The starting design is an antibody Fv that sits against helices of a transposable element protein from Prunus, using all three light-chain CDR loops and the heavy chain's CDR-H3. Every structure and outcome here comes from prediction, with no binding measured in the lab.

The target: MEQSGSKTSHAEKPEKLKGTDFKRRFLDFKMVDSKPVVKQVEDLQKIIHEILAEGMKINESFQVAFLIEKLPQNWKEFKSYLKHKRKEMSMEDLIIRLRIKEDN

The starting design: VH: EVQLQQSGTVLARPGTSVKMSCKASGYTFTKSSMHWVKQRPGQGLEWIGSIRISNGETNYKQKFKGKAKLTAVTSASTAYMEVNSLTNEDSAVYYCTRVLLMLALDYWGQGTLVTVSA VL: DIQMTQTTSSLSASLGDRVTIGCRASQDIWGDVNWYQQKPDGAVRLLIYYAGVLQSGVPSRFSGSGSGTHFSLTISNLEQEDIGTYFCHQSYDPPWTFGSGTKLEIK

Folding the sequences together gives this model.
Amino acid sequence: MEQSGSKTSHAEKPEKLKGTDFKRRFLDFKMVDSKPVVKQVEDLQKIIHEILAEGMKINESFQVAFLIEKLPQNWKEFKSYLKHKRKEMSMEDLIIRLRIKEDN
Amino acid sequence: EVQLQQSGTVLARPGTSVKMSCKASGYTFTKSSMHWVKQRPGQGLEWIGSIRISNGETNYKQKFKGKAKLTAVTSASTAYMEVNSLTNEDSAVYYCTRVLLMLALDYWGQGTLVTVSA
Amino acid sequence: DIQMTQTTSSLSASLGDRVTIGCRASQDIWGDVNWYQQKPDGAVRLLIYYAGVLQSGVPSRFSGSGSGTHFSLTISNLEQEDIGTYFCHQSYDPPWTFGSGTKLEIK
Repeated sequence: MEQSGSKTSHAEKPEKLKGTDFKRRFLDFKMVDSKPVVKQVEDLQKIIHEILAEGMKINESFQVAFLIEKLPQNWKEFKSYLKHKRKEMSMEDLIIRLRIKEDN
Repeated sequence: EVQLQQSGTVLARPGTSVKMSCKASGYTFTKSSMHWVKQRPGQGLEWIGSIRISNGETNYKQKFKGKAKLTAVTSASTAYMEVNSLTNEDSAVYYCTRVLLMLALDYWGQGTLVTVSA
Repeated sequence: DIQMTQTTSSLSASLGDRVTIGCRASQDIWGDVNWYQQKPDGAVRLLIYYAGVLQSGVPSRFSGSGSGTHFSLTISNLEQEDIGTYFCHQSYDPPWTFGSGTKLEIK
């Protein structure tokens, strides 16, 4: 009971550093014009999966809106189209539409 | 193999209701929406509305609000459409059809013929 | 509501021909145009979605093109089984709407 001050049990620092890293990577995520959008979406999905695996929740409609906002500048017009459609789409729907657009 | 099996021909009198069914197989029923399309004899296709199977959320073309009611029973993989207050204008073939990616209607039922006559 | 216009109501062509069916939207709909075939017995199938993507199991002699407001469906090397009525469809905004159809007959 007195071992509550154990140095090894101070979970706040290790979890805070780990959580800060994922949160920073998510919030700072950016897409660039020089890389395929579908490939960059895969990068974002890895970050999201790690956040969910840590027990944190991200609402799917928020994930959709976030991905759309992060699309690179050369997709500006398609981004506008997707904002029009966003309430209709799951993440799976959105990713497939991005793949179709990029393959054209 | 995706299949949509619709209920049989209906002969109905004006002022009554009809409830038709669409049984889905070959895919995860809850992962898509079901749409319904009307075709009067010798005419084109008219969208009625849709139901998102996962949550029961419906969207109707304005002229069908209060006229058509879309429901689903997920345990039976079956969607339903009820058309009320039948008139001669409701005589048509009614199709159920699955949506692909909120873009297109990729598999269609064989249609249910409804004939309304006095 | 978005209107979809198919100005050609019927079309007669010979086996092996290349036919093109047009469709126009009353506003910009990007690529949210899909094409369906209705066989004489009433059976309906998807041919092309998102203006030009070929549906699985549809022969490659079918192709689609266009964006914005002008779209077309092309059938190369026309076959007997291609008899039917062809509809364009917009899925950009509810209510979803169809063109009036183009009936294709083989001489």

Numbering runs sequentially along each chain. Light-chain W30, D32 and Y92 gather around target Y81, and D32 also forms salt bridges with target K85 and R97. Heavy-chain L101, M102 and L103 rest against target I96, E88 and R97, respectively.

## Light-chain G31A/P94K

Neither G31 nor P94 holds a steady contact with the target. If G31A/P94K goes in, is the predicted complex more or less stable?

More stable, and this mutant becomes the current lead. A31 stays out of contact, but K94 forms a salt bridge with target E88, and light-chain Y92 gains a backbone hydrogen bond to target H84. The charge pair is the likeliest explanation, though the mutations are not tested separately.

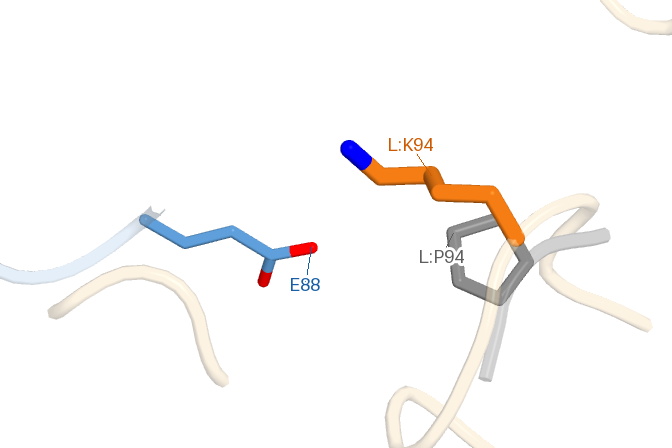
Light-chain P94K beside target E88, with the old side chain gray, the new one orange and the target blue. Each close-up shows one of several predicted models, with close polar atoms joined by dashes; the discussion ignores those that don't recur across predictions.

## Light-chain W30I/Y92V

W30 lies against target E77 and Y81. Y92 contacts target Y81 and H84, with backbone hydrogen bonds to H84 and K85. What should we expect from W30I/Y92V?

Expect much weaker binding. The model cannot place this mutant reliably, perhaps because small branched side chains cannot replace two broad rings around target Y81.

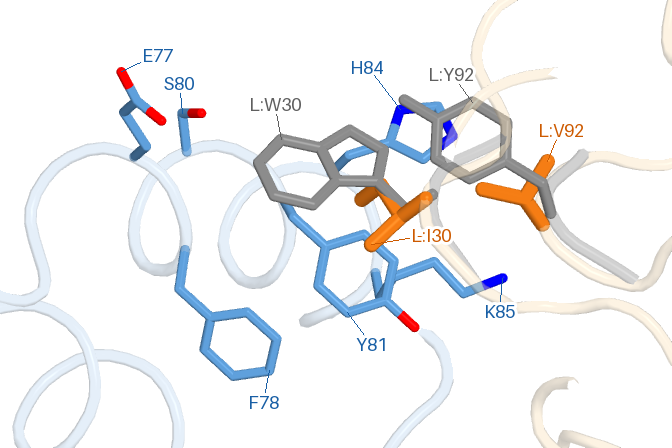
Light-chain W30I/Y92V laid onto the lead's pose, near target E77, Y81 and H84.

## Light-chain W30Y/Y92V

The same two rings flanking target Y81 change, but position 30 stays aromatic. Does predicted binding get better or worse with W30Y/Y92V?

Much worse, again without a trustworthy pose. Tyrosine at 30 is no rescue, which casts suspicion on the shared Y92V without clearing either W30 mutation.

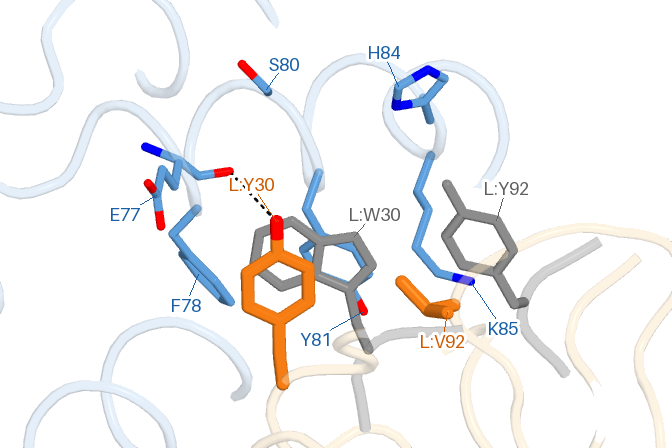
Light-chain W30Y/Y92V near target E77, Y81 and H84.

## Light-chain V53N/Y92F

V53 touches target I100, while Y92 leans on target Y81 and H84. Can V53N/Y92F out-bind the current lead in the model?

No, it roughly ties, and the lead stays. N53 only grazes target I100 and N104, and some heavy-chain contacts rearrange. F92 keeps the ring contacts and the backbone bond to target K85, though not the one to H84. The tyrosine's hydroxyl appears dispensable.

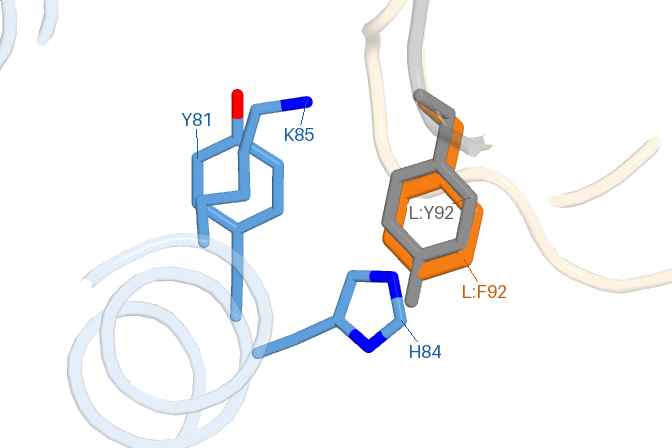
Light-chain Y92F with target Y81, H84 and K85.

## Light-chain V53L/Y92L

Now the valine by target I100 and the tyrosine by target Y81 and H84 both become leucine. Is V53L/Y92L a predicted downgrade?

Yes, a large one, with no dependable pose. Since phenylalanine is tolerated at 92, the site may need a flat ring as well as hydrophobicity, although V53L could contribute.

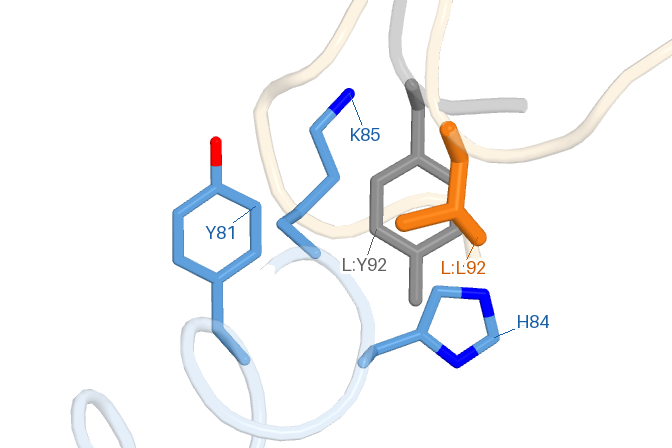
Light-chain Y92L with target Y81, H84 and K85.

## Light-chain Y50L/Y92E

Y50 rests on target I100, and Y92 on target Y81 and H84. Would Y50L/Y92E make the modelled complex more or less stable?

Far less stable, and no convincing arrangement emerges. Glutamate might seem to suit nearby target K85, but this mutant gives up two aromatic surfaces, which probably matter more.

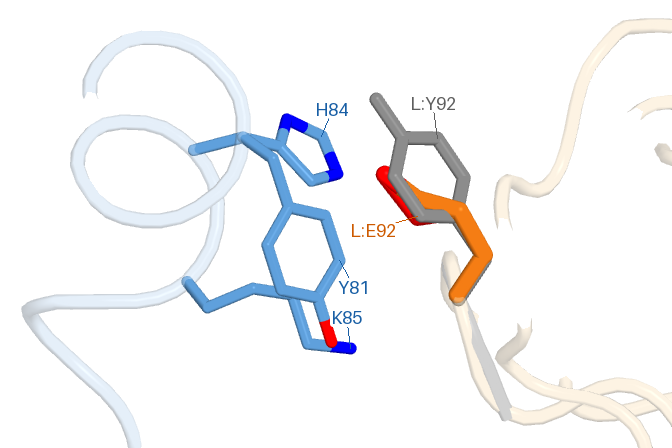
Light-chain Y92E laid onto the lead's pose, beside target Y81, H84 and K85.

## Heavy-chain R52K with light-chain Y92L

R52 just brushes target E88, whereas Y92 sits firmly against target Y81 and H84. What do you expect from R52K/Y92L?

Expect far weaker binding, with the placement uncertain. R52K preserves the charge at a marginal contact, so Y92L, now part of a second large loss, is the likelier cause.

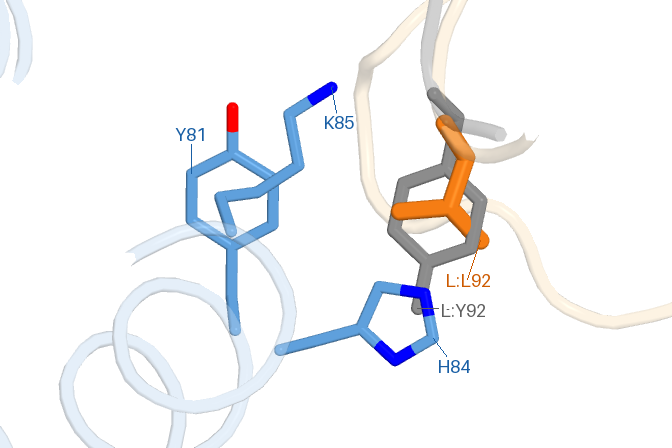
Light-chain Y92L next to target Y81, H84 and K85.

## Heavy-chain R52Y with light-chain W30T

R52 is at the fringe of target E88, and W30 covers target E77 and Y81. Is predicted binding better or worse with R52Y/W30T?

Much worse, and the model finds no settled pose. Light-chain Y92 is intact here, suggesting that the tryptophan matters in its own right, though R52Y may share the blame.

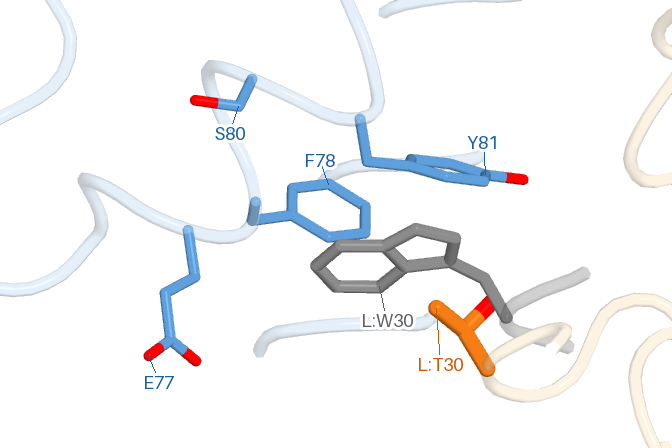
Light-chain W30T near target E77, F78, S80 and Y81.

## Light-chain Y92S/K94F

Y92 contacts target Y81 and H84, and K94 pairs with target E88. Can Y92S/K94F beat the current lead on predicted binding?

No, it falls far short and cannot be placed with confidence. Serine lacks the ring and phenylalanine lacks the charge, and either loss could be responsible.

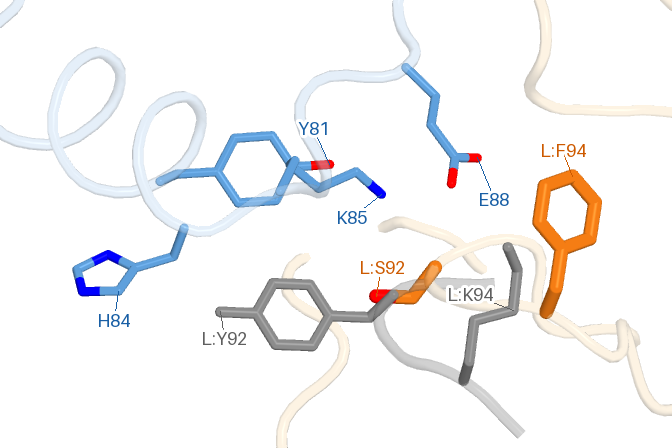
Light-chain Y92S/K94F with target Y81, H84, K85 and E88.

## Light-chain D32N/Y92F

D32 hydrogen-bonds to target Y81 and bridges target K85 and R97, while Y92 lies along target Y81 and H84. Should D32N/Y92F count as a downgrade in the prediction?

Yes, a steep one, leaving no reliable pose. Y92F was tolerated earlier, so D32N is the main suspect. Asparagine has nearly the same shape as aspartate but lacks the negative charge that suits these two basic residues.

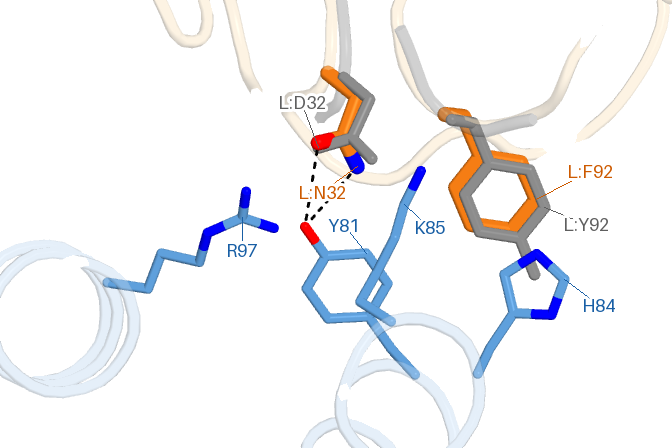
Light-chain D32N/Y92F among target Y81, H84, K85 and R97.

## Light-chain D32G/S91N

D32 engages target Y81, K85 and R97, and S91 makes a backbone hydrogen bond to target K85. With D32G/S91N, is the computed complex more or less stable?

Far less stable, with its geometry unresolved. This fits a need for the acid at 32, although the effect of S91N cannot be separated out.

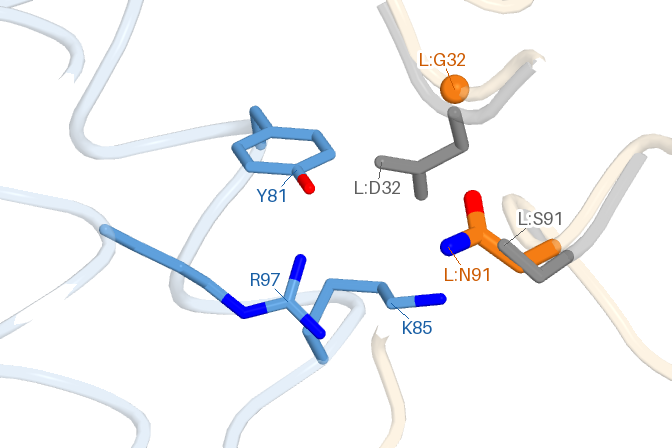
Light-chain D32G/S91N laid onto the lead's pose, near target Y81, K85 and R97.

## Light-chain Y50F/D93N

Y50 contacts target I100, and light-chain D93 only skims target H84. What would you expect of Y50F/D93N?

Expect roughly unchanged binding, so the lead stands. F50 touches target F78 and Y81 as well as I100, and N93 hydrogen-bonds to target H84. The extra contacts bring no clear gain, but neither the hydroxyl at 50 nor the charge at 93 seems essential.

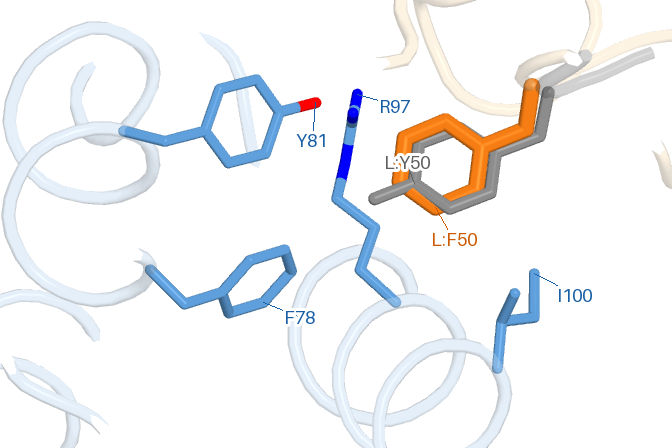
Light-chain Y50F with target F78, Y81, R97 and I100.

## Heavy-chain L101A with light-chain D93E

L101 lies against target D93 and I96, with a backbone hydrogen bond to target R97. The light chain's own D93 is on the edge of target H84. Does L101A/D93E make predicted binding better or worse?

Much better, and this is the new lead. A101 keeps the leucine's contacts and also nestles against target R97. E93 merely grazes target H84 and K85, and light-chain Y92 loses its backbone bond to H84. A smaller residue may let CDR-H3 seat more comfortably, but the contacts do not explain a gain this large, and neither mutation can claim it alone.

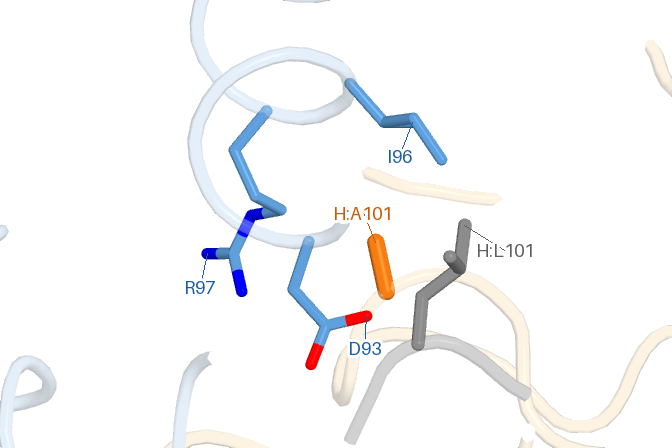
Heavy-chain L101A against target D93, I96 and R97.

## Light-chain S91T/Y92F

Both S91 and Y92 hydrogen-bond to target K85 through the backbone, and the Y92 ring meets target Y81 and H84. Can S91T/Y92F out-bind the current lead in the model?

Yes, it can, and it takes over as lead. Those contacts persist, and the backbone bond from position 92 to target H84 returns. Threonine's branched side chain may steady the loop, though the gain belongs to the pair.

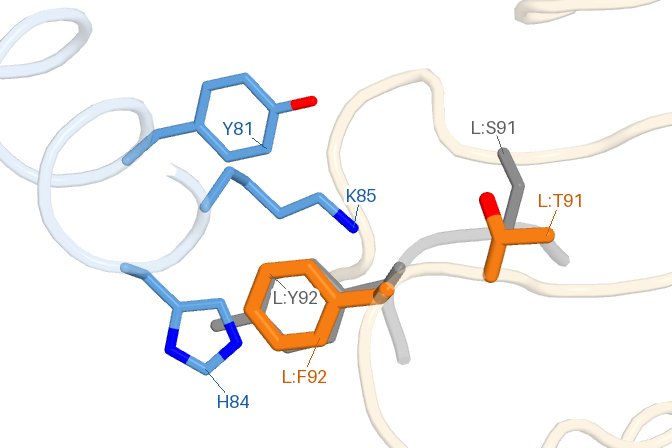
Light-chain S91T/Y92F with target Y81, H84 and K85.

## Light-chain Y50G/E93T

Y50 now rests against target R97 and I100, while E93 hardly reaches target H84. Is Y50G/E93T a predicted downgrade?

Yes, it is. T93 hydrogen-bonds to target H84, but G50 holds no steady contact and the pose shifts. The heavy chain picks up contacts with target E92 and D93, while its M102 loses hold of target D93 and I96. The ring at 50 probably helps set the binder's orientation.

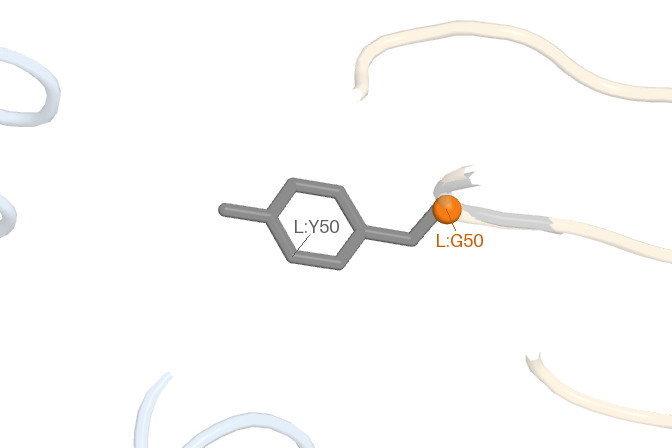
Light-chain Y50G, with the old binder laid onto the new pose and no target residue close enough to draw.

## Heavy-chain M102L/L103D

M102 lies across target D93, I96 and R97, with a backbone hydrogen bond to D93, and L103 touches target E88. Would M102L/L103D leave the modelled complex more or less stable?

Less stable. L102 keeps the methionine's contacts, and D103 forms salt bridges with target K85 and R97. However, D103 also sits close to the like-charged target D93, and light-chain F92 loses its backbone bond to K85. Repulsion and the cost of burying a charge may outweigh the new bridges.

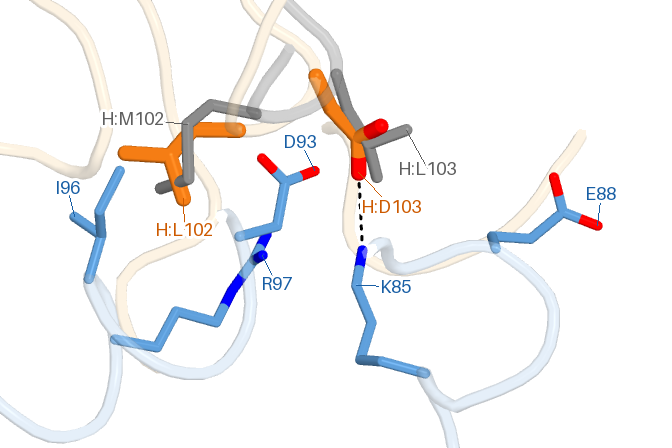
Heavy-chain M102L/L103D among target K85, E88, D93, I96 and R97.

## Heavy-chain L103F with light-chain Y50F

L103 contacts target E88, and Y50 contacts target R97 and I100. What should we expect from L103F/Y50F?

Expect much weaker binding. F50 keeps its contacts and F103 touches target K85 and E88, but light-chain K94 loses its salt bridge to E88 and light-chain F92 its backbone bond to target H84. Y50F was tolerated in an earlier lead, so crowding by F103 is the more plausible cause.

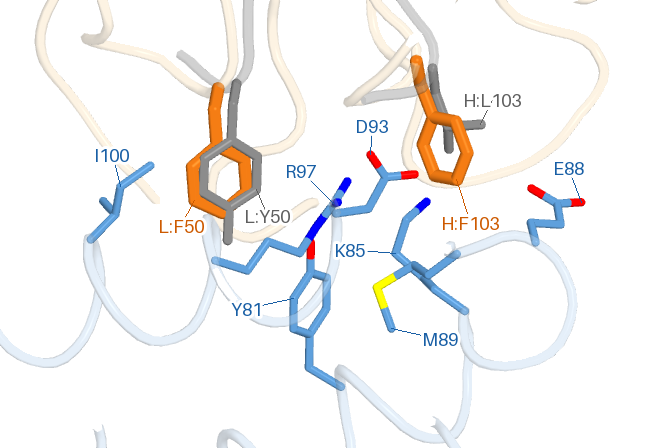
Heavy-chain L103F and light-chain Y50F near target K85, E88, R97 and I100.

## Light-chain W30L/V53Y

W30 lies against target Y81, and V53 makes only glancing contact with target I100. Is predicted binding better or worse with W30L/V53Y?

Much worse, with no credible pose. The added bulk at 53 may play a part, but every mutant that replaces W30 has fared badly.

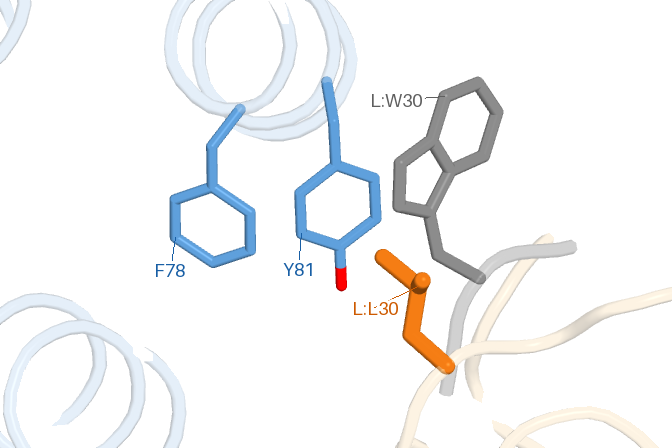
Light-chain W30L beside target F78 and Y81.

## What this target wants

The best design carries heavy-chain L101A and light-chain G31A/S91T/Y92F/D93E/P94K. Its interface is modelled with confidence, and it is predicted to bind far better than the start.

The final design: VH: EVQLQQSGTVLARPGTSVKMSCKASGYTFTKSSMHWVKQRPGQGLEWIGSIRISNGETNYKQKFKGKAKLTAVTSASTAYMEVNSLTNEDSAVYYCTRVLAMLALDYWGQGTLVTVSA VL: DIQMTQTTSSLSASLGDRVTIGCRASQDIWADVNWYQQKPDGAVRLLIYYAGVLQSGVPSRFSGSGSGTHFSLTISNLEQEDIGTYFCHQTFEKPWTFGSGTKLEIK

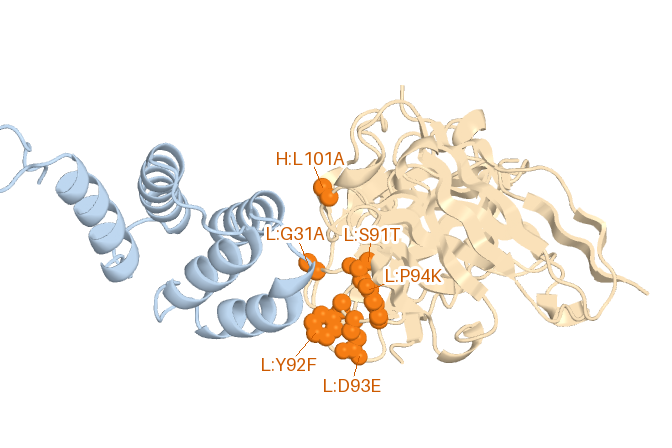
The final complex, with the target pale blue, the binder pale orange and the side chains that differ from the start as orange spheres.

On the light chain, the predictions favor aromatic rings around target Y81 and H84: tryptophan at 30 and phenylalanine or tyrosine at 92. They favor another ring at 50, against target R97 and I100. Aspartate at 32 suits target K85 and R97, and lysine at 94 suits target E88. Serine or threonine at 91 preserves a backbone bond to target K85, while position 93 appears more forgiving.

On the heavy chain, they favor alanine at 101, methionine at 102 across target D93, I96 and R97, and leucine at 103 beside target E88.

Every mutation was tested in a pair, so these preferences are inferences. The predictions argue against replacing light-chain W30, removing the rings at light-chain 50 or 92, neutralizing light-chain D32, and putting an acid or a bulky ring at heavy-chain 103.